Shaping an antibody against the toxin RelE

The target is RelE, the toxin of a bacterial addiction module, and the binder is an antibody Fv.

Target sequence: MRVIALSTLKACWENNQALMDAREPALAWYRHVQKANWSTPADVKRDFRNASILRDGRVVFNIAGNKYRLVVWINYAYRVVYIRFIGTHAQYDAIDAQTI

Starting design: VH: QVQLQETGGGLVQPGGSMKISCVTSGFTFSDYYMSWVRQSPGKGLEWVAEIASKAYGGTTYYAPSVKGRFTVSRDDSQNMVYLQMNNLRAEDTGIYYCAQSRGPFEGMNYWGQGTTVTVSS VL: DIVLTQTPLTLPVSPGQRATISCRASQSDLGPIMIIINWYQQKPGQPPKLLVHANKNLHSGVPARFSGSGSGTDFTLTIHPVEPEDFATYYCQQHFKNRYTFGGGTKLEIK

The site centers on strands carrying Trp73, Tyr82 and Arg84, flanked by helical residues Thr8 and Tyr78, the Asp56 loop and a tail ending at Ile100. Binder residues are prefixed H: (heavy chain) or L: (light chain) and numbered sequentially along each chain; unprefixed residues are the target's.

All structures and binding effects described here are computed, not measured. Each round mutates the working design, the best so far, and is compared with it.

Round 1. In CDR-L3, L:His95 grazes Arg84 and L:Phe96 packs against Ile100. What do L:H95L and L:F96I do together?

Prediction: Affinity holds about level, and neither mutation is kept. The leucine still grazes Arg84, while the isoleucine leaves Ile100 and only brushes Arg84 and Thr99. New contacts elsewhere, including L:Ile33 against Ile95, may compensate.

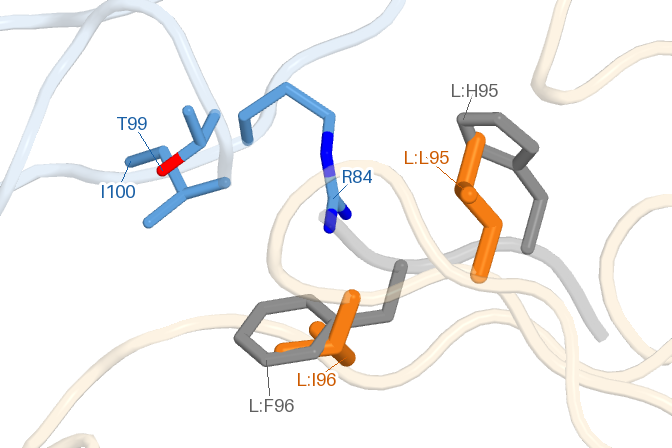
L:H95L and L:F96I near Arg84, Thr99 and Ile100, with old side chains gray, new ones orange and target residues blue. Here and below, any dashes link polar atoms that lie close in one sampled model; the description keeps to bonds found in a majority of the models.

Round 2. In CDR-H2, H:Tyr56 lies against Asp56, Gly57 and Trp73 and hydrogen-bonds to the Ile74 and Tyr76 backbone; H:Thr59 bonds to Asp56. What follows from H:Y56H with H:T59S?

Prediction: Predicted affinity hardly moves, so the working design stands. Histidine packs against Asp56, Trp73 and Asn75 and retains the Ile74 bond, while serine retains the Asp56 bond. These smaller polar residues apparently do much the same job.

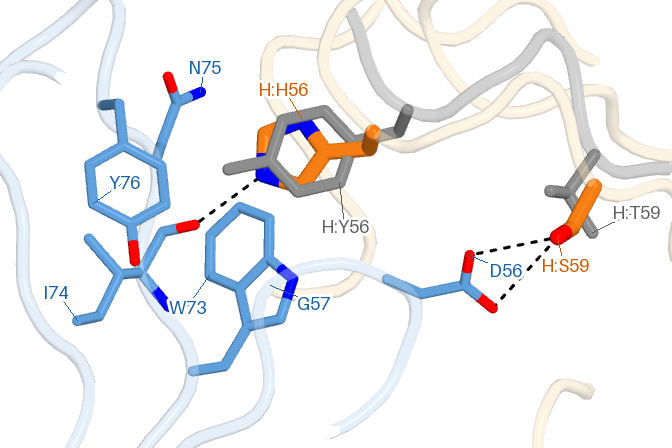
H:Y56H and H:T59S beside Asp56, Trp73 and Ile74.

Round 3. H:Ala52 in CDR-H2 has no lasting target contact. L:Met34 in CDR-L1 touches Ile4 and Thr8, and its backbone bonds to Arg84. How does H:A52S with L:M34I fare?

Prediction: Predicted affinity rises, and both mutations enter the working design. Isoleucine trades Ile4 for packing against Ile83 and Arg84, keeping Thr8 and the hydrogen bond. Its compact, branched shape may suit the strand better. The serine makes no steady contact, but the pair's contributions cannot be separated.

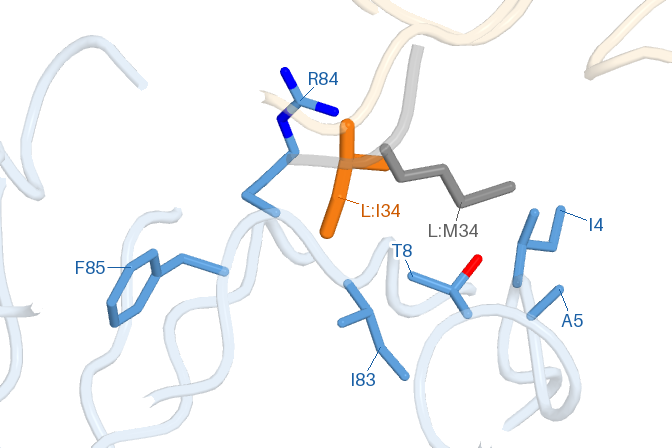
L:M34I among Ile4, Thr8, Ile83 and Arg84.

Round 4. L:Asn57 in CDR-L2 has no steady partner on the target. What is the effect of L:N57E?

Prediction: Affinity is essentially unchanged, and asparagine stays. Glutamate forms a salt bridge with Arg2, but exposed charge pairs often barely repay the cost of shedding water, which may apply here.

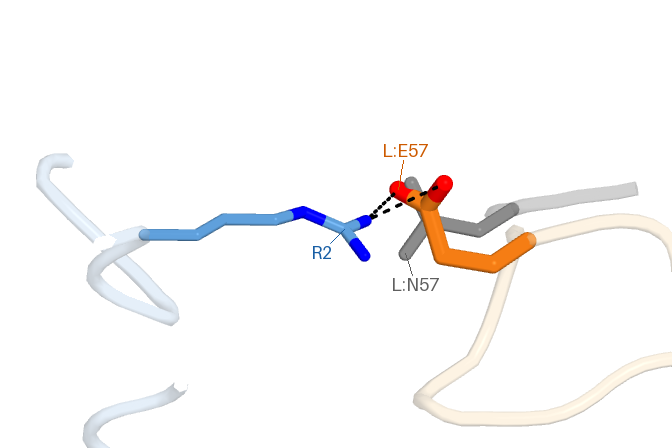
L:N57E and target Arg2.

Round 5. H:Pro104 in CDR-H3 rests against Trp73. What happens with H:P104W?

Prediction: Predicted affinity falls sharply, and proline is retained. Tryptophan touches Arg58 as well as Trp73, and L:Pro32 gains Phe85 and Gln91, so the contacts do not explain the loss. Proline's compact, rigid ring may be needed to shape the loop.

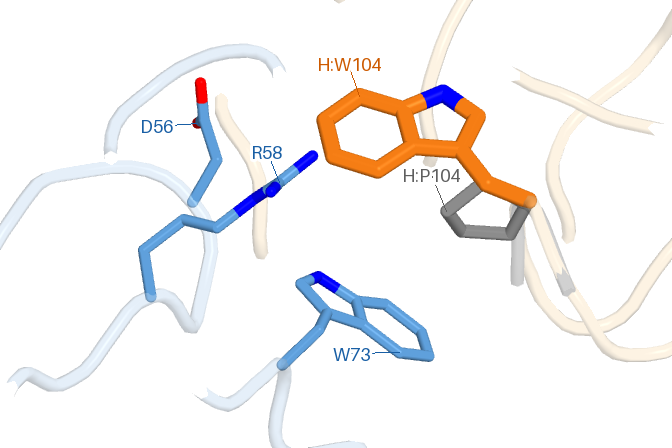
H:P104W near Asp56, Arg58 and Trp73.

Round 6. H:Tyr56 now packs against Asp56 and Gly57 and bonds to the Ile74 backbone. H:Phe105 in CDR-H3 sits against Trp73, Tyr82 and Arg84. How do H:Y56R and H:F105Y compare?

Prediction: The two designs are comparable predicted binders, and the pair is set aside. Arginine bonds to the Asp56 and Ile74 backbone and packs against Asp56 and Trp73. Tyrosine preserves the ring's packing and adds hydrogen bonds to Arg58 and Arg84. Both seem to preserve the old roles, with no net benefit from the added bonds.

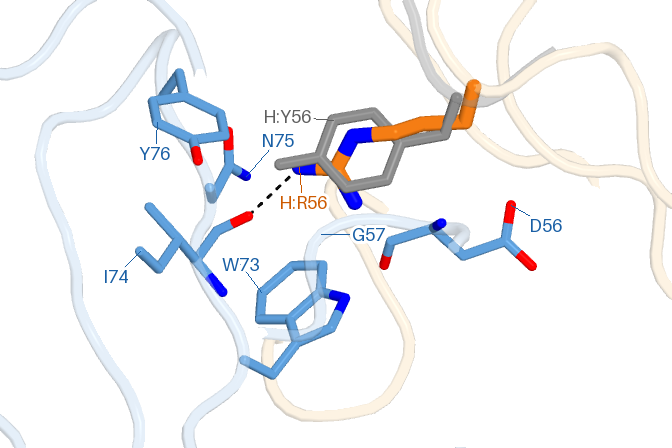
H:Y56R beside Asp56, Trp73 and Ile74.

Round 7. The framework residue L:His53 only brushes Arg2 and Tyr82. Does L:H53L matter?

Prediction: Predicted affinity stays about the same, so histidine remains. Leucine just skims Tyr82, suggesting that this position contributes little.

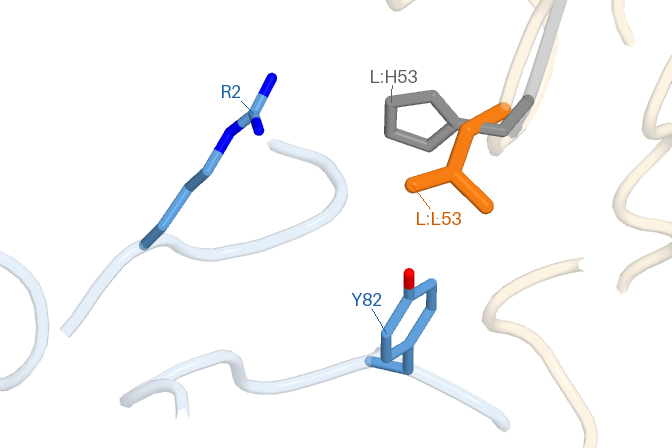
L:H53L near Arg2 and Tyr82.

Round 8. H:Gly103 in CDR-H3 grazes Trp73, and L:Ile36 in CDR-L1 packs against Tyr82. What comes of H:G103R plus L:I36V?

Prediction: This is a far poorer predicted binder, and it is dropped. The complex cannot be modelled with confidence, so its contacts are unknown. Arginine could crowd a turn suited to glycine, or valine could weaken packing on Tyr82; neither is tested alone.

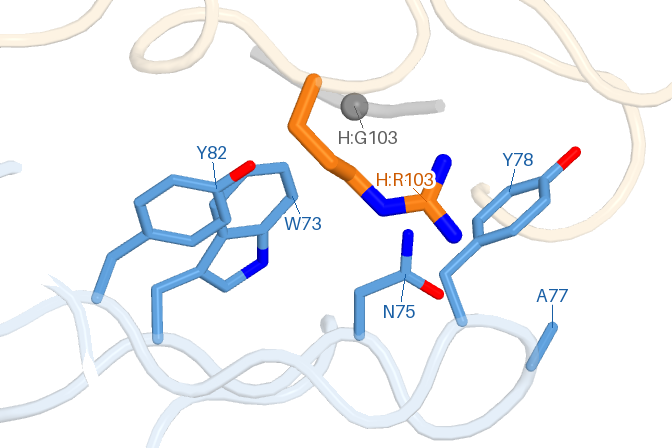
H:G103R with Trp73, Asn75, Tyr78 and Tyr82.

Round 9. H:Glu106 in CDR-H3 packs against Trp73 and Tyr82 and hydrogen-bonds to the latter. L:Ile34 touches Thr8, Ile83 and Arg84. Where do H:E106P and L:I34A lead?

Prediction: Predicted affinity falls, and both are discarded. Proline keeps only the Tyr82 packing. Alanine loses Ile83, although it gains a backbone-to-backbone bond with Arg84. Either loss of side-chain contact could be responsible.

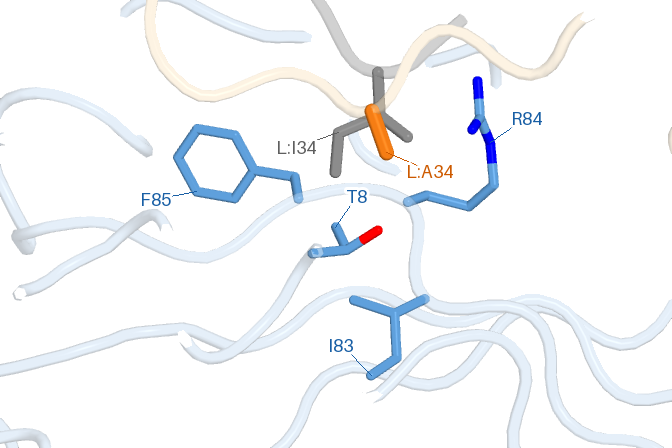
L:I34A among Thr8, Ile83 and Arg84.

Round 10. H:Pro104 and H:Phe105 both contact Trp73, and the phenylalanine also covers Tyr82 and Arg84. What about H:P104L with H:F105A?

Prediction: A steep fall in predicted affinity rules the pair out, and no reliable binding arrangement emerges. Removing the aromatic ring probably strips away central packing, while replacing proline may loosen the loop. Their shares are unknown.

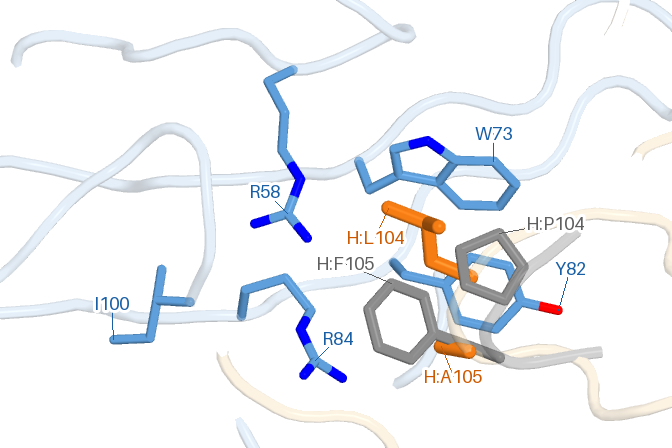
H:P104L and H:F105A with Trp73, Tyr82 and Arg84.

Round 11. L:Ile34 sits between Thr8 and the strand bearing Ile83 and Arg84. How does L:I34W fare?

Prediction: The mutant is a poorer predicted binder, so isoleucine stays. Tryptophan keeps Thr8 and Arg84 and reaches Ala11, but loses Ile83, while L:Ala54 parts from Ile4. The ring seems too bulky to settle against the strand.

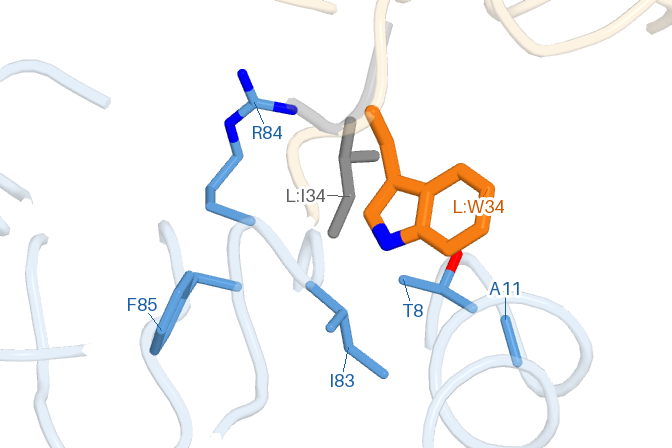
L:I34W near Thr8, Ala11, Ile83 and Arg84.

Round 12. L:Ile36 lies against the ring of Tyr82. What does L:I36K do?

Prediction: Predicted affinity falls a long way, and the working design is unchanged. Lysine leaves Tyr82 and hydrogen-bonds to Thr8, the binder shifts, and L:Ala54 loses Ile4. A charged side chain probably cannot replace the hydrophobic packing here.

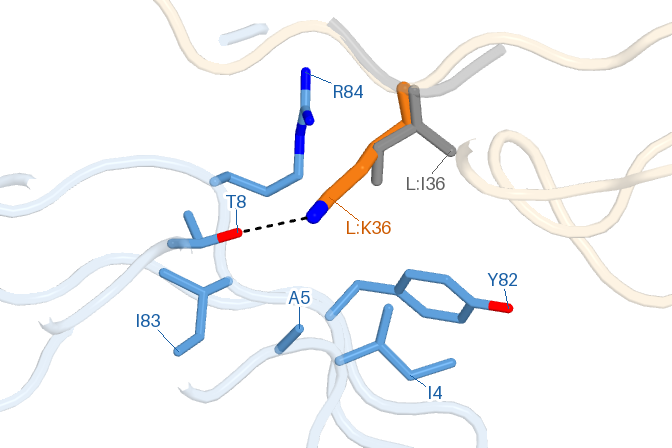
L:I36K with Ile4, Thr8 and Tyr82.

Round 13. H:Tyr56 contacts Asp56, Gly57 and the Ile74 backbone. H:Arg102 in CDR-H3 packs against Tyr78 and bonds to Asn75 through its backbone. What results from H:Y56W with H:R102S?

Prediction: The result is a much poorer predicted binder and is not kept. Tryptophan packs against Asp56, Gly57 and Tyr76 but lacks the Ile74 bond that tyrosine, histidine and arginine all make. Serine keeps both partners and adds a bond to Tyr78. The missing Ile74 bond is a plausible cause, though losing arginine's long side chain could also matter.

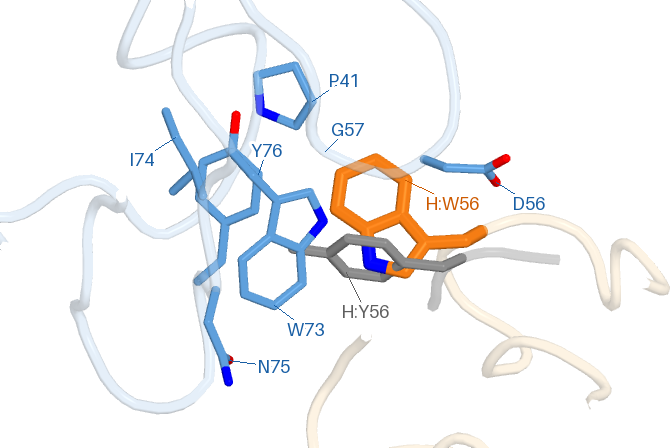
H:Y56W near Asp56, Gly57, Ile74 and Tyr76.

Round 14. H:Glu106 touches Trp73 and both packs against and bonds to Tyr82. What changes with H:E106W?

Prediction: Predicted affinity falls, leaving glutamate in place. Tryptophan packs against Val80 and Tyr82 but, like proline earlier, gives up Trp73 and the hydrogen bond. This spot appears to favor a polar tip over extra bulk.

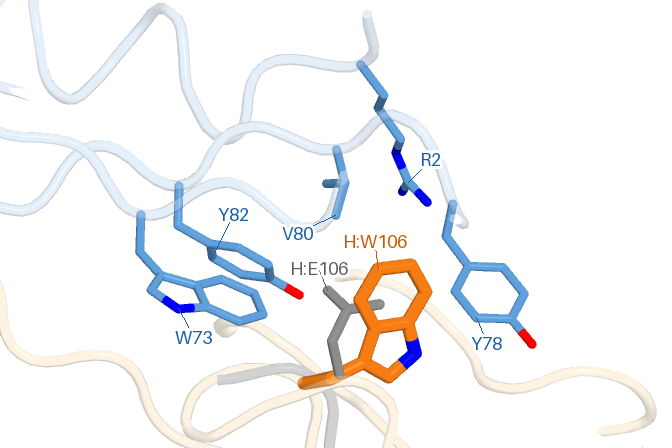
H:E106W beside Trp73, Val80 and Tyr82.

Round 15. H:Thr59 now only grazes Asp56, while H:Arg102 contacts Asn75 and Tyr78. How do H:T59Y and H:R102W perform?

Prediction: They make a poorer predicted binder and are left behind. Tyrosine packs against Arg55 and Asp56, and H:Tyr33 gains a bond to Asp56. Tryptophan packs against and bonds to Tyr78, but the Asn75 bond disappears, as does L:Ala54's contact with Ile4. These losses may outweigh the gains, with neither mutation singled out.

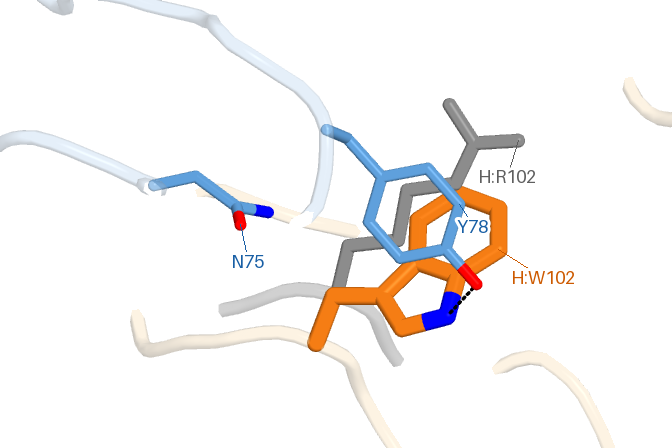
H:R102W with Asn75 and Tyr78.

Round 16. H:Asp31 in CDR-H1 makes no lasting contact. What is the effect of H:D31V?

Prediction: Predicted affinity is little changed, and aspartate stays. Valine touches Ala77, probably too small a patch to matter.

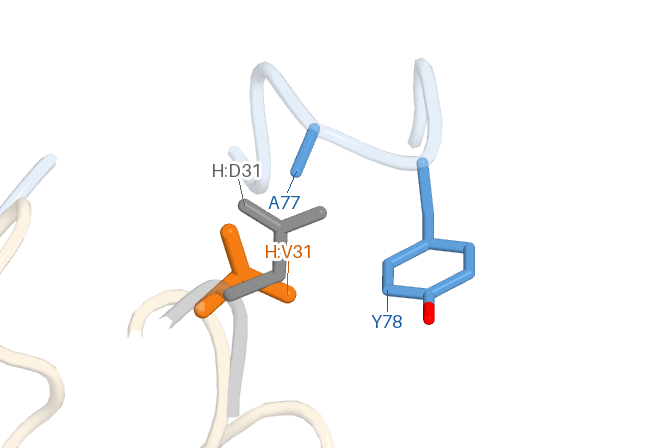
H:D31V near Ala77 and Tyr78.

Round 17. L:Pro32 in CDR-L1 has no steady hold on the target. What happens with L:P32G?

Prediction: This is a better predicted binder and becomes the working design. Glycine makes a backbone-to-backbone hydrogen bond with Ile86, and L:Ile34 makes one with Arg84. L:Ile33 also reaches Ile95, and H:Phe105 reaches Arg58. Unlike proline, glycine has a backbone NH and bends freely, which likely lets the loop pair with the target strand.

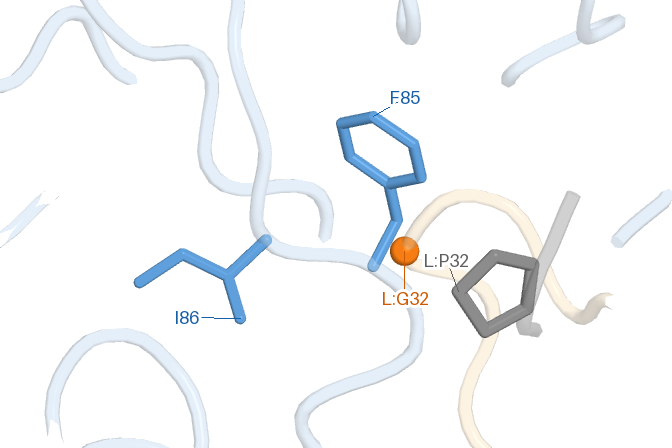
L:P32G beside Phe85 and Ile86, with the old binder overlaid on the new pose.

Round 18. L:Ile35 in CDR-L1 lightly touches Arg84. What does L:I35E bring?

Prediction: Predicted affinity falls, so isoleucine is retained. Glutamate merely grazes Arg84 without forming a salt bridge, and L:Ile33 loses Ile100. The isoleucine may help hold the loop in shape.

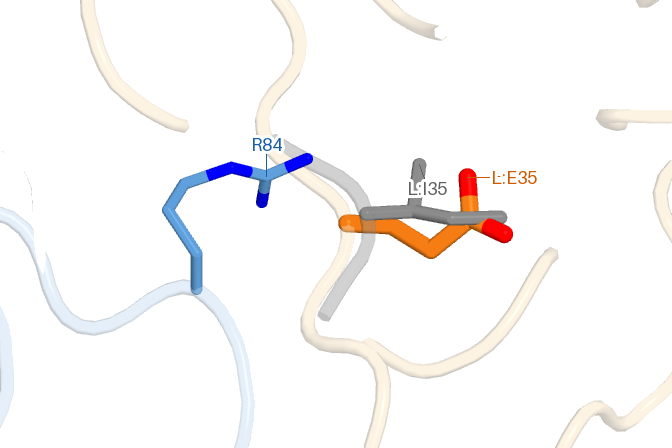
L:I35E and target Arg84.

The best design is the one from round 17, carrying H:A52S, L:M34I and L:P32G. It is a far better predicted binder than the start, with moderate confidence in its modelled interface.

Final design: VH: QVQLQETGGGLVQPGGSMKISCVTSGFTFSDYYMSWVRQSPGKGLEWVAEISSKAYGGTTYYAPSVKGRFTVSRDDSQNMVYLQMNNLRAEDTGIYYCAQSRGPFEGMNYWGQGTTVTVSS VL: DIVLTQTPLTLPVSPGQRATISCRASQSDLGGIIIIINWYQQKPGQPPKLLVHANKNLHSGVPARFSGSGSGTDFTLTIHPVEPEDFATYYCQQHFKNRYTFGGGTKLEIK

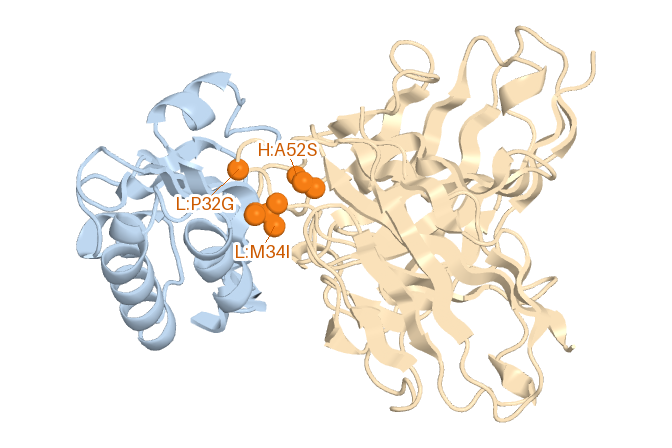
The final complex, with the target pale blue, the binder pale orange and side chains that differ from the start as orange spheres.

The predictions favor a CDR-L1 that pairs its backbone with Arg84 and Ile86. That means glycine at L:32, a medium-sized branched hydrophobe at L:34 against Thr8 and Ile83, and isoleucine at L:35 and at L:36, which covers Tyr82.

Around Trp73 and Tyr82, they favor proline at H:104, an aromatic ring at H:105 and glutamate at H:106, which in the final model bonds to Asn75. H:56 appears to need a hydrogen-bond donor that reaches the Ile74 backbone. Keeping H:Arg102 against Tyr78, and H:Gly103, is prudent, although both were changed only in pairs.

The predictions argue against tryptophan at L:34, H:104 or H:106, lysine at L:36 and glutamate at L:35. Extra contacts at the rim, with Arg2 or Ala77, bring no predicted gain by themselves.